# Editing a minibinder against a Jiangella DNA glycosylase

The target is a DNA-3-methyladenine glycosylase 2 family protein from Jiangella.

Target sequence: MRPNLERIPGGGDALAEQVLRDLPAVVDDAALARLGRPAVLALGRYSARLVVVALRTRSARLLRDALTAAAVSEQLGMVDPRDTMVGLAPHLHVARELGLDAPRLFAEVAGRLPAGDVATLLRTFGARTDVRLPGFGWRIVDTPDGPDLAPA

Starting binder: MTLQEILEEARKSKDFRKARMTLLNVFLALLKKYRKDPGDEEVLKALVETMNVHFEVTDAQVDDFYDKRLRRQ

Predicted structure:
Amino acid sequence: MRPNLERIPGGGDALAEQVLRDLPAVVDDAALARLGRPAVLALGRYSARLVVVALRTRSARLLRDALTAAAVSEQLGMVDPRDTMVGLAPHLHVARELGLDAPRLFAEVAGRLPAGDVATLLRTFGARTDVRLPGFGWRIVDTPDGPDLAPA
Amino acid sequence: MTLQEILEEARKSKDFRKARMTLLNVFLALLKKYRKDPGDEEVLKALVETMNVHFEVTDAQVDDFYDKRLRRQ
Repeated sequence: MRPNLERIPGGGDALAEQVLRDLPAVVDDAALARLGRPAVLALGRYSARLVVVALRTRSARLLRDALTAAAVSEQLGMVDPRDTMVGLAPHLHVARELGLDAPRLFAEVAGRLPAGDVATLLRTFGARTDVRLPGFGWRIVDTPDGPDLAPA
Repeated sequence: MTLQEILEEARKSKDFRKARMTLLNVFLALLKKYRKDPGDEEVLKALVETMNVHFEVTDAQVDDFYDKRLRRQ
């Protein structure tokens, strides 16, 4: 059974949509603490799928939703800023692929979060004109069996 | 290593940062190929699969975070 990537979203995404709809305009630390583990998992699942759907459908709205879900999930993941950058990089690259105003998009989402590392990274990462990923030593190569990985 | 082997290693990894960085590299390279030929269904399938594995690693990272909080109690 192949998923229909143009459909938004499958049966497991209803919780994530409800969480995003019910988020206050500014998500303070108390609101983040109330979300709990099921909501964090739902937001992560939603963002991971929705970013590709946004790419295929060229939807700025879906990308904004995916980015918001990712940013909230990264805020709760209790990781350092470098991990957060890794989690948000797909959304930045898709925003650019779609020709969107990435600095504005990322700043809008950052403005909904508490001051801190994630909000700071959203603003600085969204504003970068070149994005270099530290420490990555691979590239994708074409093979007769499809795309594959090779050392850089 | 094939792409599928690298995705499977990421699924099993307990080094969540390394796994997510690997998946990001794969995603970005696939996105570059997608840009050149958006009609390439094999690249699109690979993009979807890469993000599915990213979710699985993120899920594992969140589970690990909550497990560590319980152990501290």

Nothing here was measured: all structures and binding effects are computational predictions.

## Step 1: E41D

E41D is predicted to leave the complex about as stable as before. The binder's E41, on helix 3, only grazes target R56, while the shorter aspartate forms a salt bridge with target R2. The new pairing brings no clear advantage, so the starting design remains the template, the best design so far and the base for the next edit.

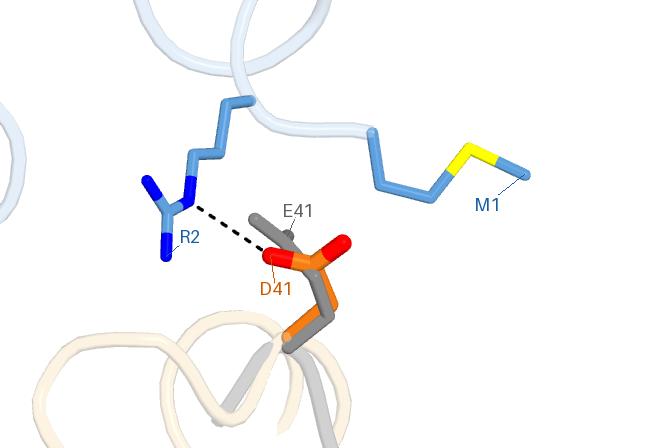
E41D near target M1 and R2, with the old binder laid onto the new pose, the old side chain gray, the new one orange and target residues blue. Throughout, dashed lines are the polar contacts of just the one model drawn; a bond that most other predictions lack is treated as absent in the text.

## Step 2: F65W

Edited by F65W, the binder is expected to bind about as strongly. F65, late in helix 3, rests against target M78. The larger indole skims target L76, G77 and M78 without settling on any, and the template keeps phenylalanine.

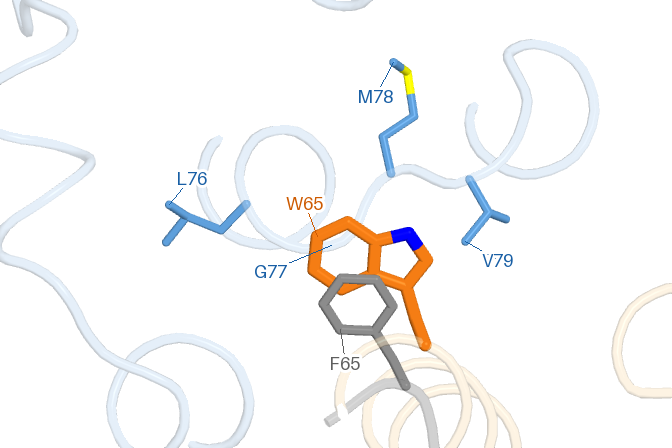
F65W beside target L76, G77, M78 and V79.

## Step 3: M51I

For M51I, the predicted result is a loss relative to the template. M51, midway along helix 3, lies against target A48, V51 and V52. Isoleucine keeps the first two but trades V52 for target P90. A flexible, unbranched chain probably fits this hydrophobic patch better, and methionine stays.

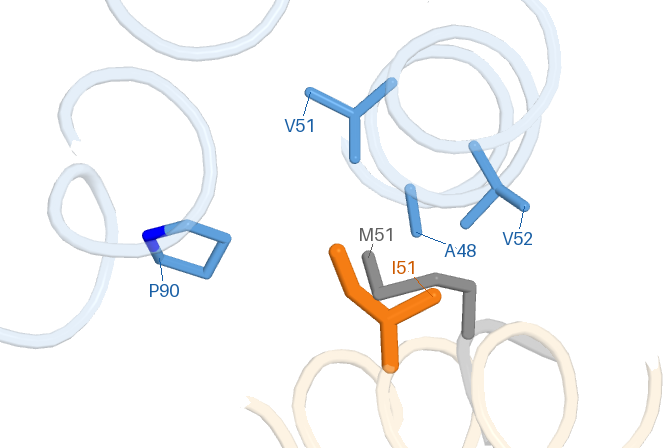
M51I among target A48, V51, V52 and P90.

## Step 4: R35Y

With R35Y, predicted binding weakens sharply. R35, on helix 2, both leans on target E97 and forms a salt bridge with it. Tyrosine preserves the packing but has no charge, which likely explains the loss. New hydrogen bonds from binder R20 and Q61 to target D83 do not compensate, and the edit is dropped.

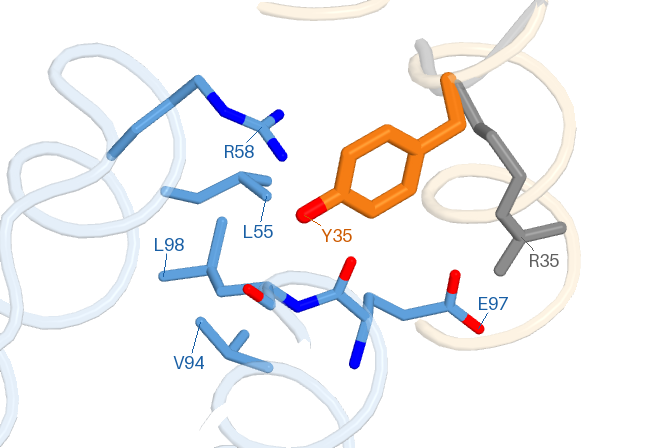
R35Y with target E97 and nearby L55, R58, V94 and L98.

## Step 5: F27E+Q61G

The modelled interaction between the target and the F27E+Q61G variant suffers badly. In the template, F27 on helix 2 covers target P90 and V94, while Q61 on helix 3 just brushes target V79. The variant cannot be placed reliably and is discarded. A carboxylate on a hydrophobic surface and a glycine within a helix are both plausible costs, but their effects cannot be separated.

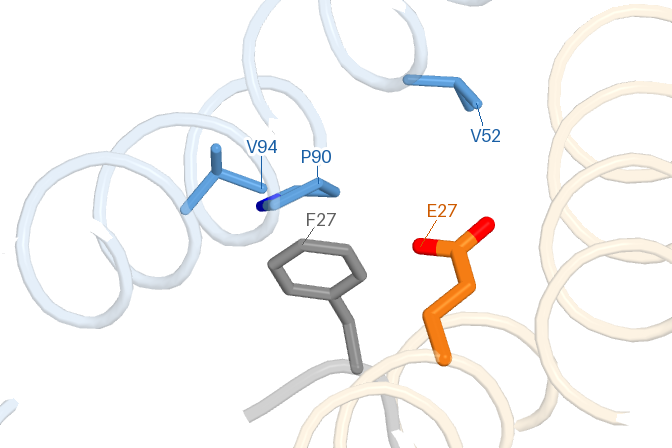
F27E with target V52, P90 and V94.

## Step 6: F27M+M51R

F27M+M51R is predicted to destabilize the complex severely, so the template stands. The variant has no trustworthy pose from which to read contacts. It removes the ring from target P90 and V94 and puts a charge where binder M51 meets target A48, V51 and V52. Either could disrupt the hydrophobic centre of the interface.

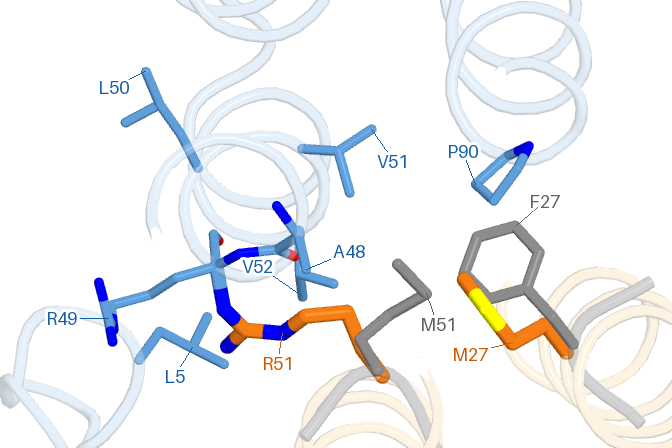
F27M and M51R with target residues including A48, V51, V52 and P90.

## Step 7: A29E+D63N

Edited by A29E+D63N, the binder is expected to bind more strongly. A29 on helix 2 touches target I140, whereas the glutamate finds no lasting partner. On helix 3, D63's salt bridge with target R37 becomes a hydrogen bond from N63, which also meets target L41, and binder D67 takes up the charge pairing with R37. That richer network may be the reason, though neither edit is tested alone. Both enter the template.

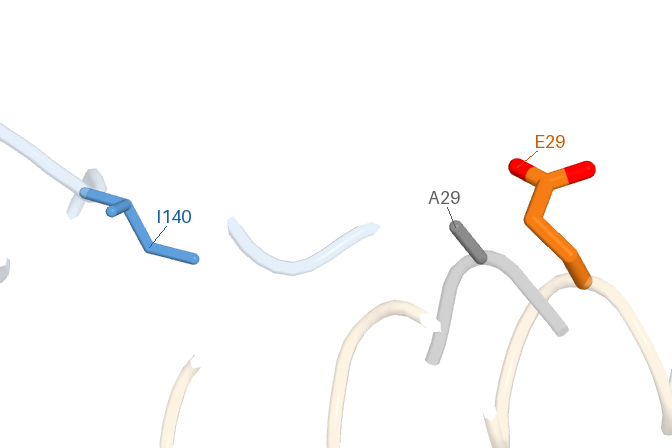
A29E beside target I140.

## Step 8: E41D

For E41D on the new template, the computed result is parity. This time neither acid holds a steady contact with the target, so shortening the side chain has little to alter. E41 stays.

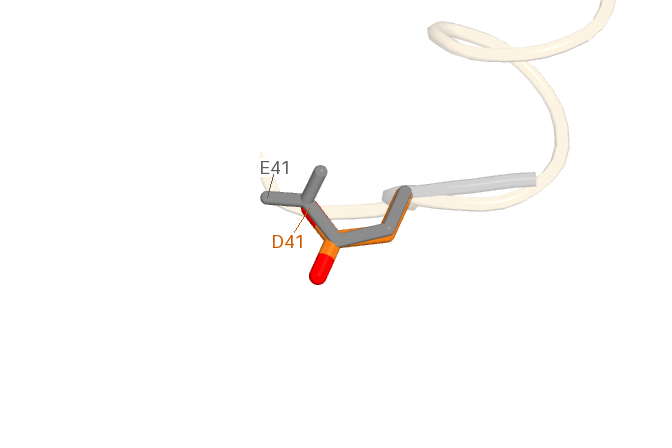
E41D with the old binder laid onto the new pose and no target residue close enough to draw.

## Step 9: N63T

With N63T, predicted binding holds steady. Threonine gives up the hydrogen bond to target R37 and the packing against target L41, while binder E41 gains a salt bridge with target R56. These changes may offset one another, or the asparagine's contacts may be worth little. The template retains N63.

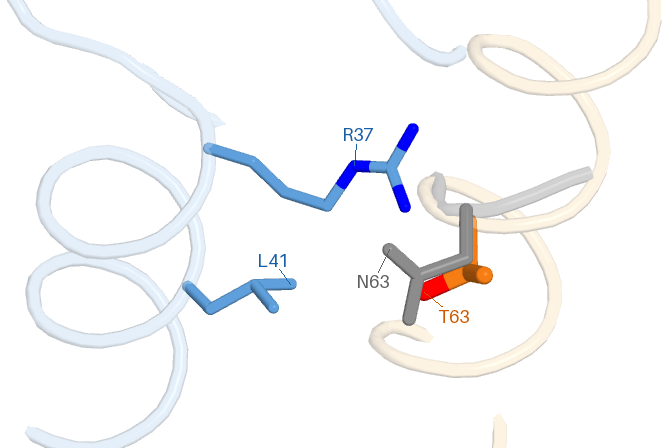
N63T near target R37 and L41, with the old binder laid onto the new pose.

## Step 10: L44Y

The modelled interaction between the target and the L44Y variant benefits. L44 on helix 3 contacts target R56, and tyrosine spans both R56 and V52. Its broad ring plausibly suits a surface made of an arginine and a valine. Elsewhere, binder T2 meets target D148, binder M21 meets target L133, and binder E41 pairs with R56, although that bridge also appears in step 9 without a net gain. Y44 is carried forward.

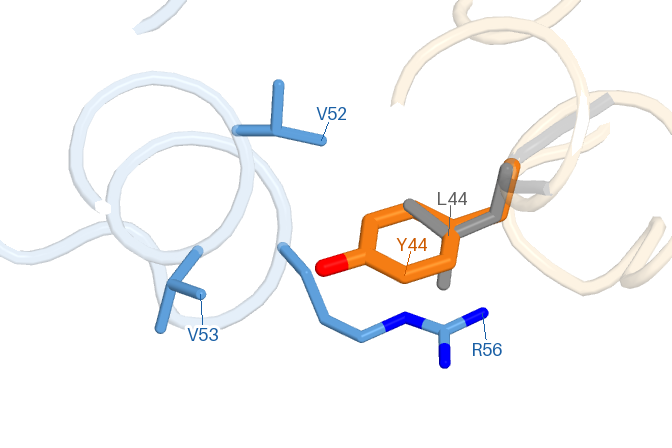
L44Y near target V52, V53 and R56, with the old binder laid onto the new pose.

## Step 11: Y34F+E42R

Y34F+E42R is predicted to leave the complex's stability essentially unchanged. On helix 2, F34 keeps the tyrosine's contact with target L55 and adds R56. On helix 3, E42 hardly reaches target P147, whereas arginine hydrogen-bonds to the backbone of target P144 and D145. Binder T2 and M21 lose packing, perhaps cancelling these additions, and neither edit is kept.

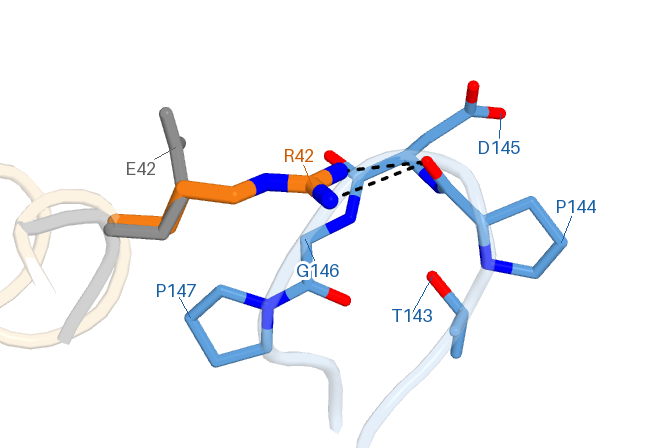
E42R alongside target T143 through P147.

## Step 12: M1L+R17M

Edited by M1L+R17M, the binder is expected to bind about as well as the template. Either N-terminal residue sits against target W138. R17 on helix 2 bridges to target D80 and D83 but lies near the positive target R82. Methionine instead packs against R82, D83 and V86, apparently an even trade of mixed electrostatics for nonpolar contact. The template is unchanged.

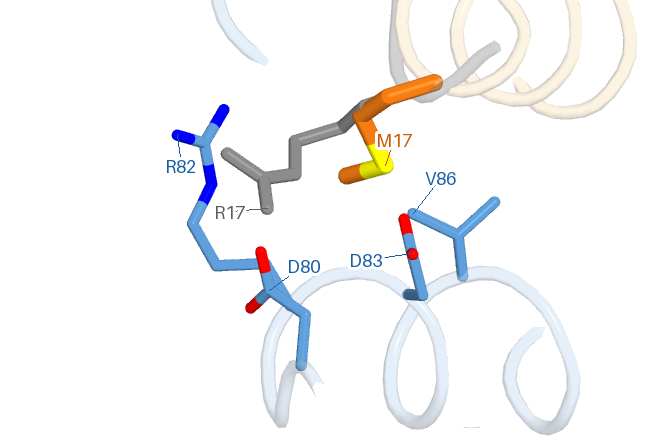
R17M among target D80, R82, D83 and V86.

## Step 13: D59A

For D59A, the predicted result is a gain over the template. D59 on helix 3 lies against target L41 and forms a salt bridge with target R45. Alanine scarcely touches L41, binder F55 now reaches it, and the binder's first three residues lose contacts with target W138 and D148. The contacts alone do not readily explain a gain. Removing a charge beside a leucine may help, as may alanine's preference for helices. A59 joins the template.

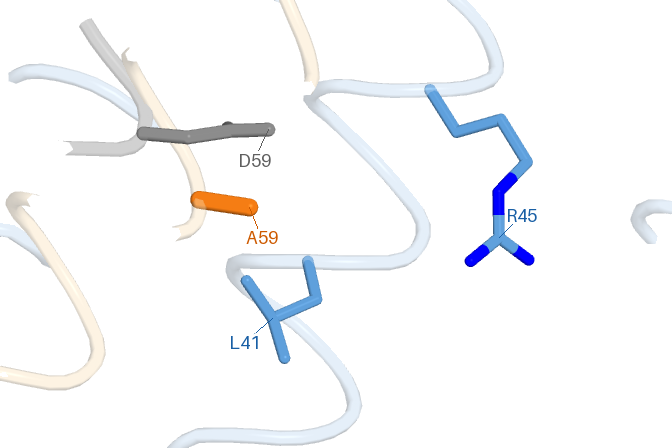
D59A beside target L41 and R45.

## Step 14: L47V

With L47V, computed binding stays level. L47 on helix 3 sits at the edge of target V52 and L55. Valine packs more definitely against V52, and binder Y44 adds a hydrogen bond to that residue's backbone. These adjustments seem too small to matter, and leucine stays.

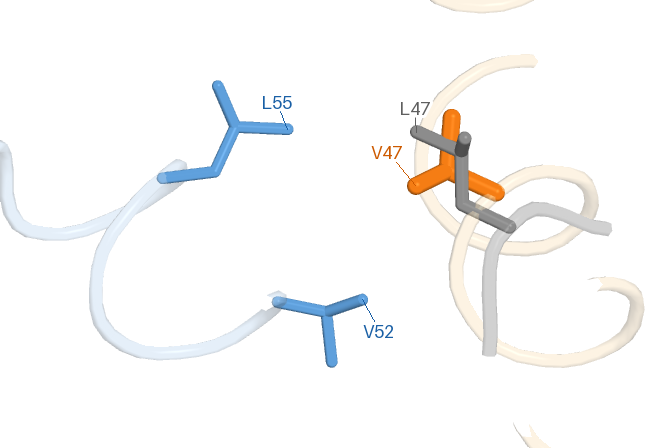
L47V near target V52 and L55.

## Step 15: R17W+H54V

The modelled interaction between the target and the R17W+H54V variant is largely unaffected. Tryptophan exchanges the salt bridges to target D80 and D83 for packing against R82 and V86, much as methionine does. H54 on helix 3 only skirts target V86 and G87, so little is lost when valine makes no stable contact. Neither edit is adopted.

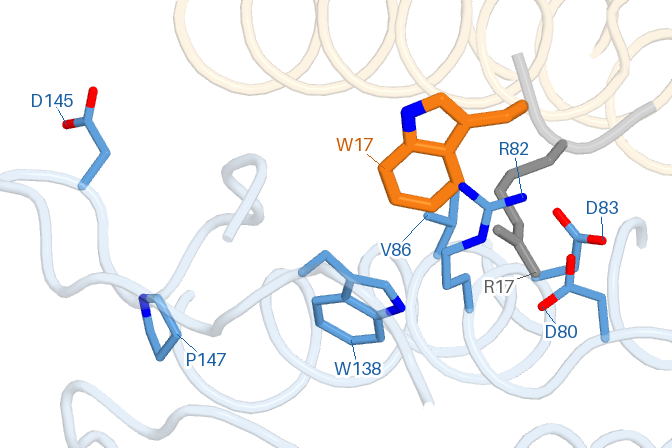
R17W with target residues including D80, R82, D83 and V86.

## Step 16: P38W+Y66W

P38W+Y66W is predicted to destabilize the complex greatly. Binder P38, in the loop between helices 2 and 3, has no consistent target contact, while Y66 on helix 3 rests on target R37. The variant's placement is too uncertain to explain the loss. Replacing proline might disturb the turn, or the indole at 66 might fit poorly. Both edits are dropped.

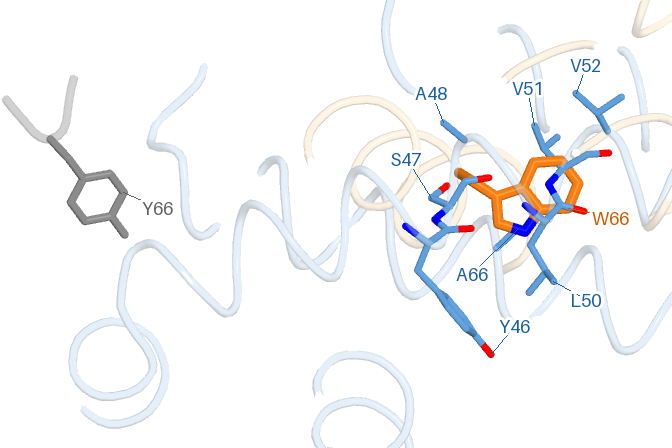
Y66W with the variant laid onto the earlier design's pose, showing target residues including Y46, S47, A48 and V51.

## The final design and what the target favors

The best design carries A29E+L44Y+D59A+D63N and is predicted to bind far better than the start, with a confidently modelled interface.

Final binder: MTLQEILEEARKSKDFRKARMTLLNVFLELLKKYRKDPGDEEVYKALVETMNVHFEVTAAQVNDFYDKRLRRQ

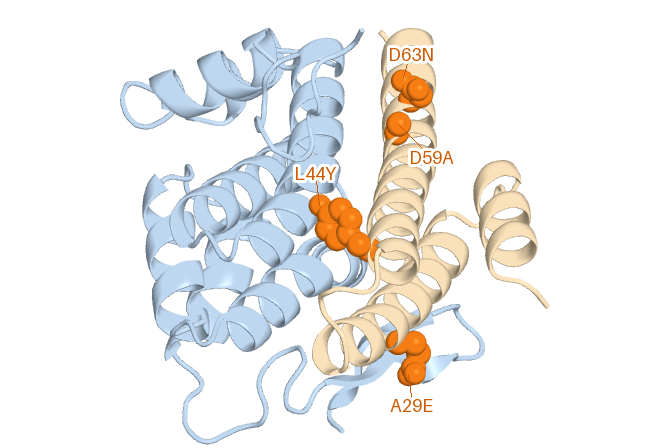
The final complex, with the target pale blue, the binder pale orange and side chains that differ from the start as orange spheres.

The predictions favor a hydrophobic face on binder helices 2 and 3. M21, L24, F27, L28 and L31 cover the target helix from V86 to V94, while binder V48, M51, F55 and V62 follow the target from V40 to V52. Within this face, methionine is preferred to isoleucine at 51, tyrosine to leucine at 44, and alanine to aspartate at 59.

Around it, the predictions favor binder R35 opposite target E97, and the best design meets target R37 with N63, Y66 and D67. Other salt bridges appear more negotiable: binder position 17 tolerates methionine or tryptophan in the pairs tried, and 41 takes either acid. The changes to avoid are losing the charge at 35 and branching at 51. On the less certain evidence of paired edits, so are charges at 27 or 51, glycine at 61, and tryptophans at 38 and 66.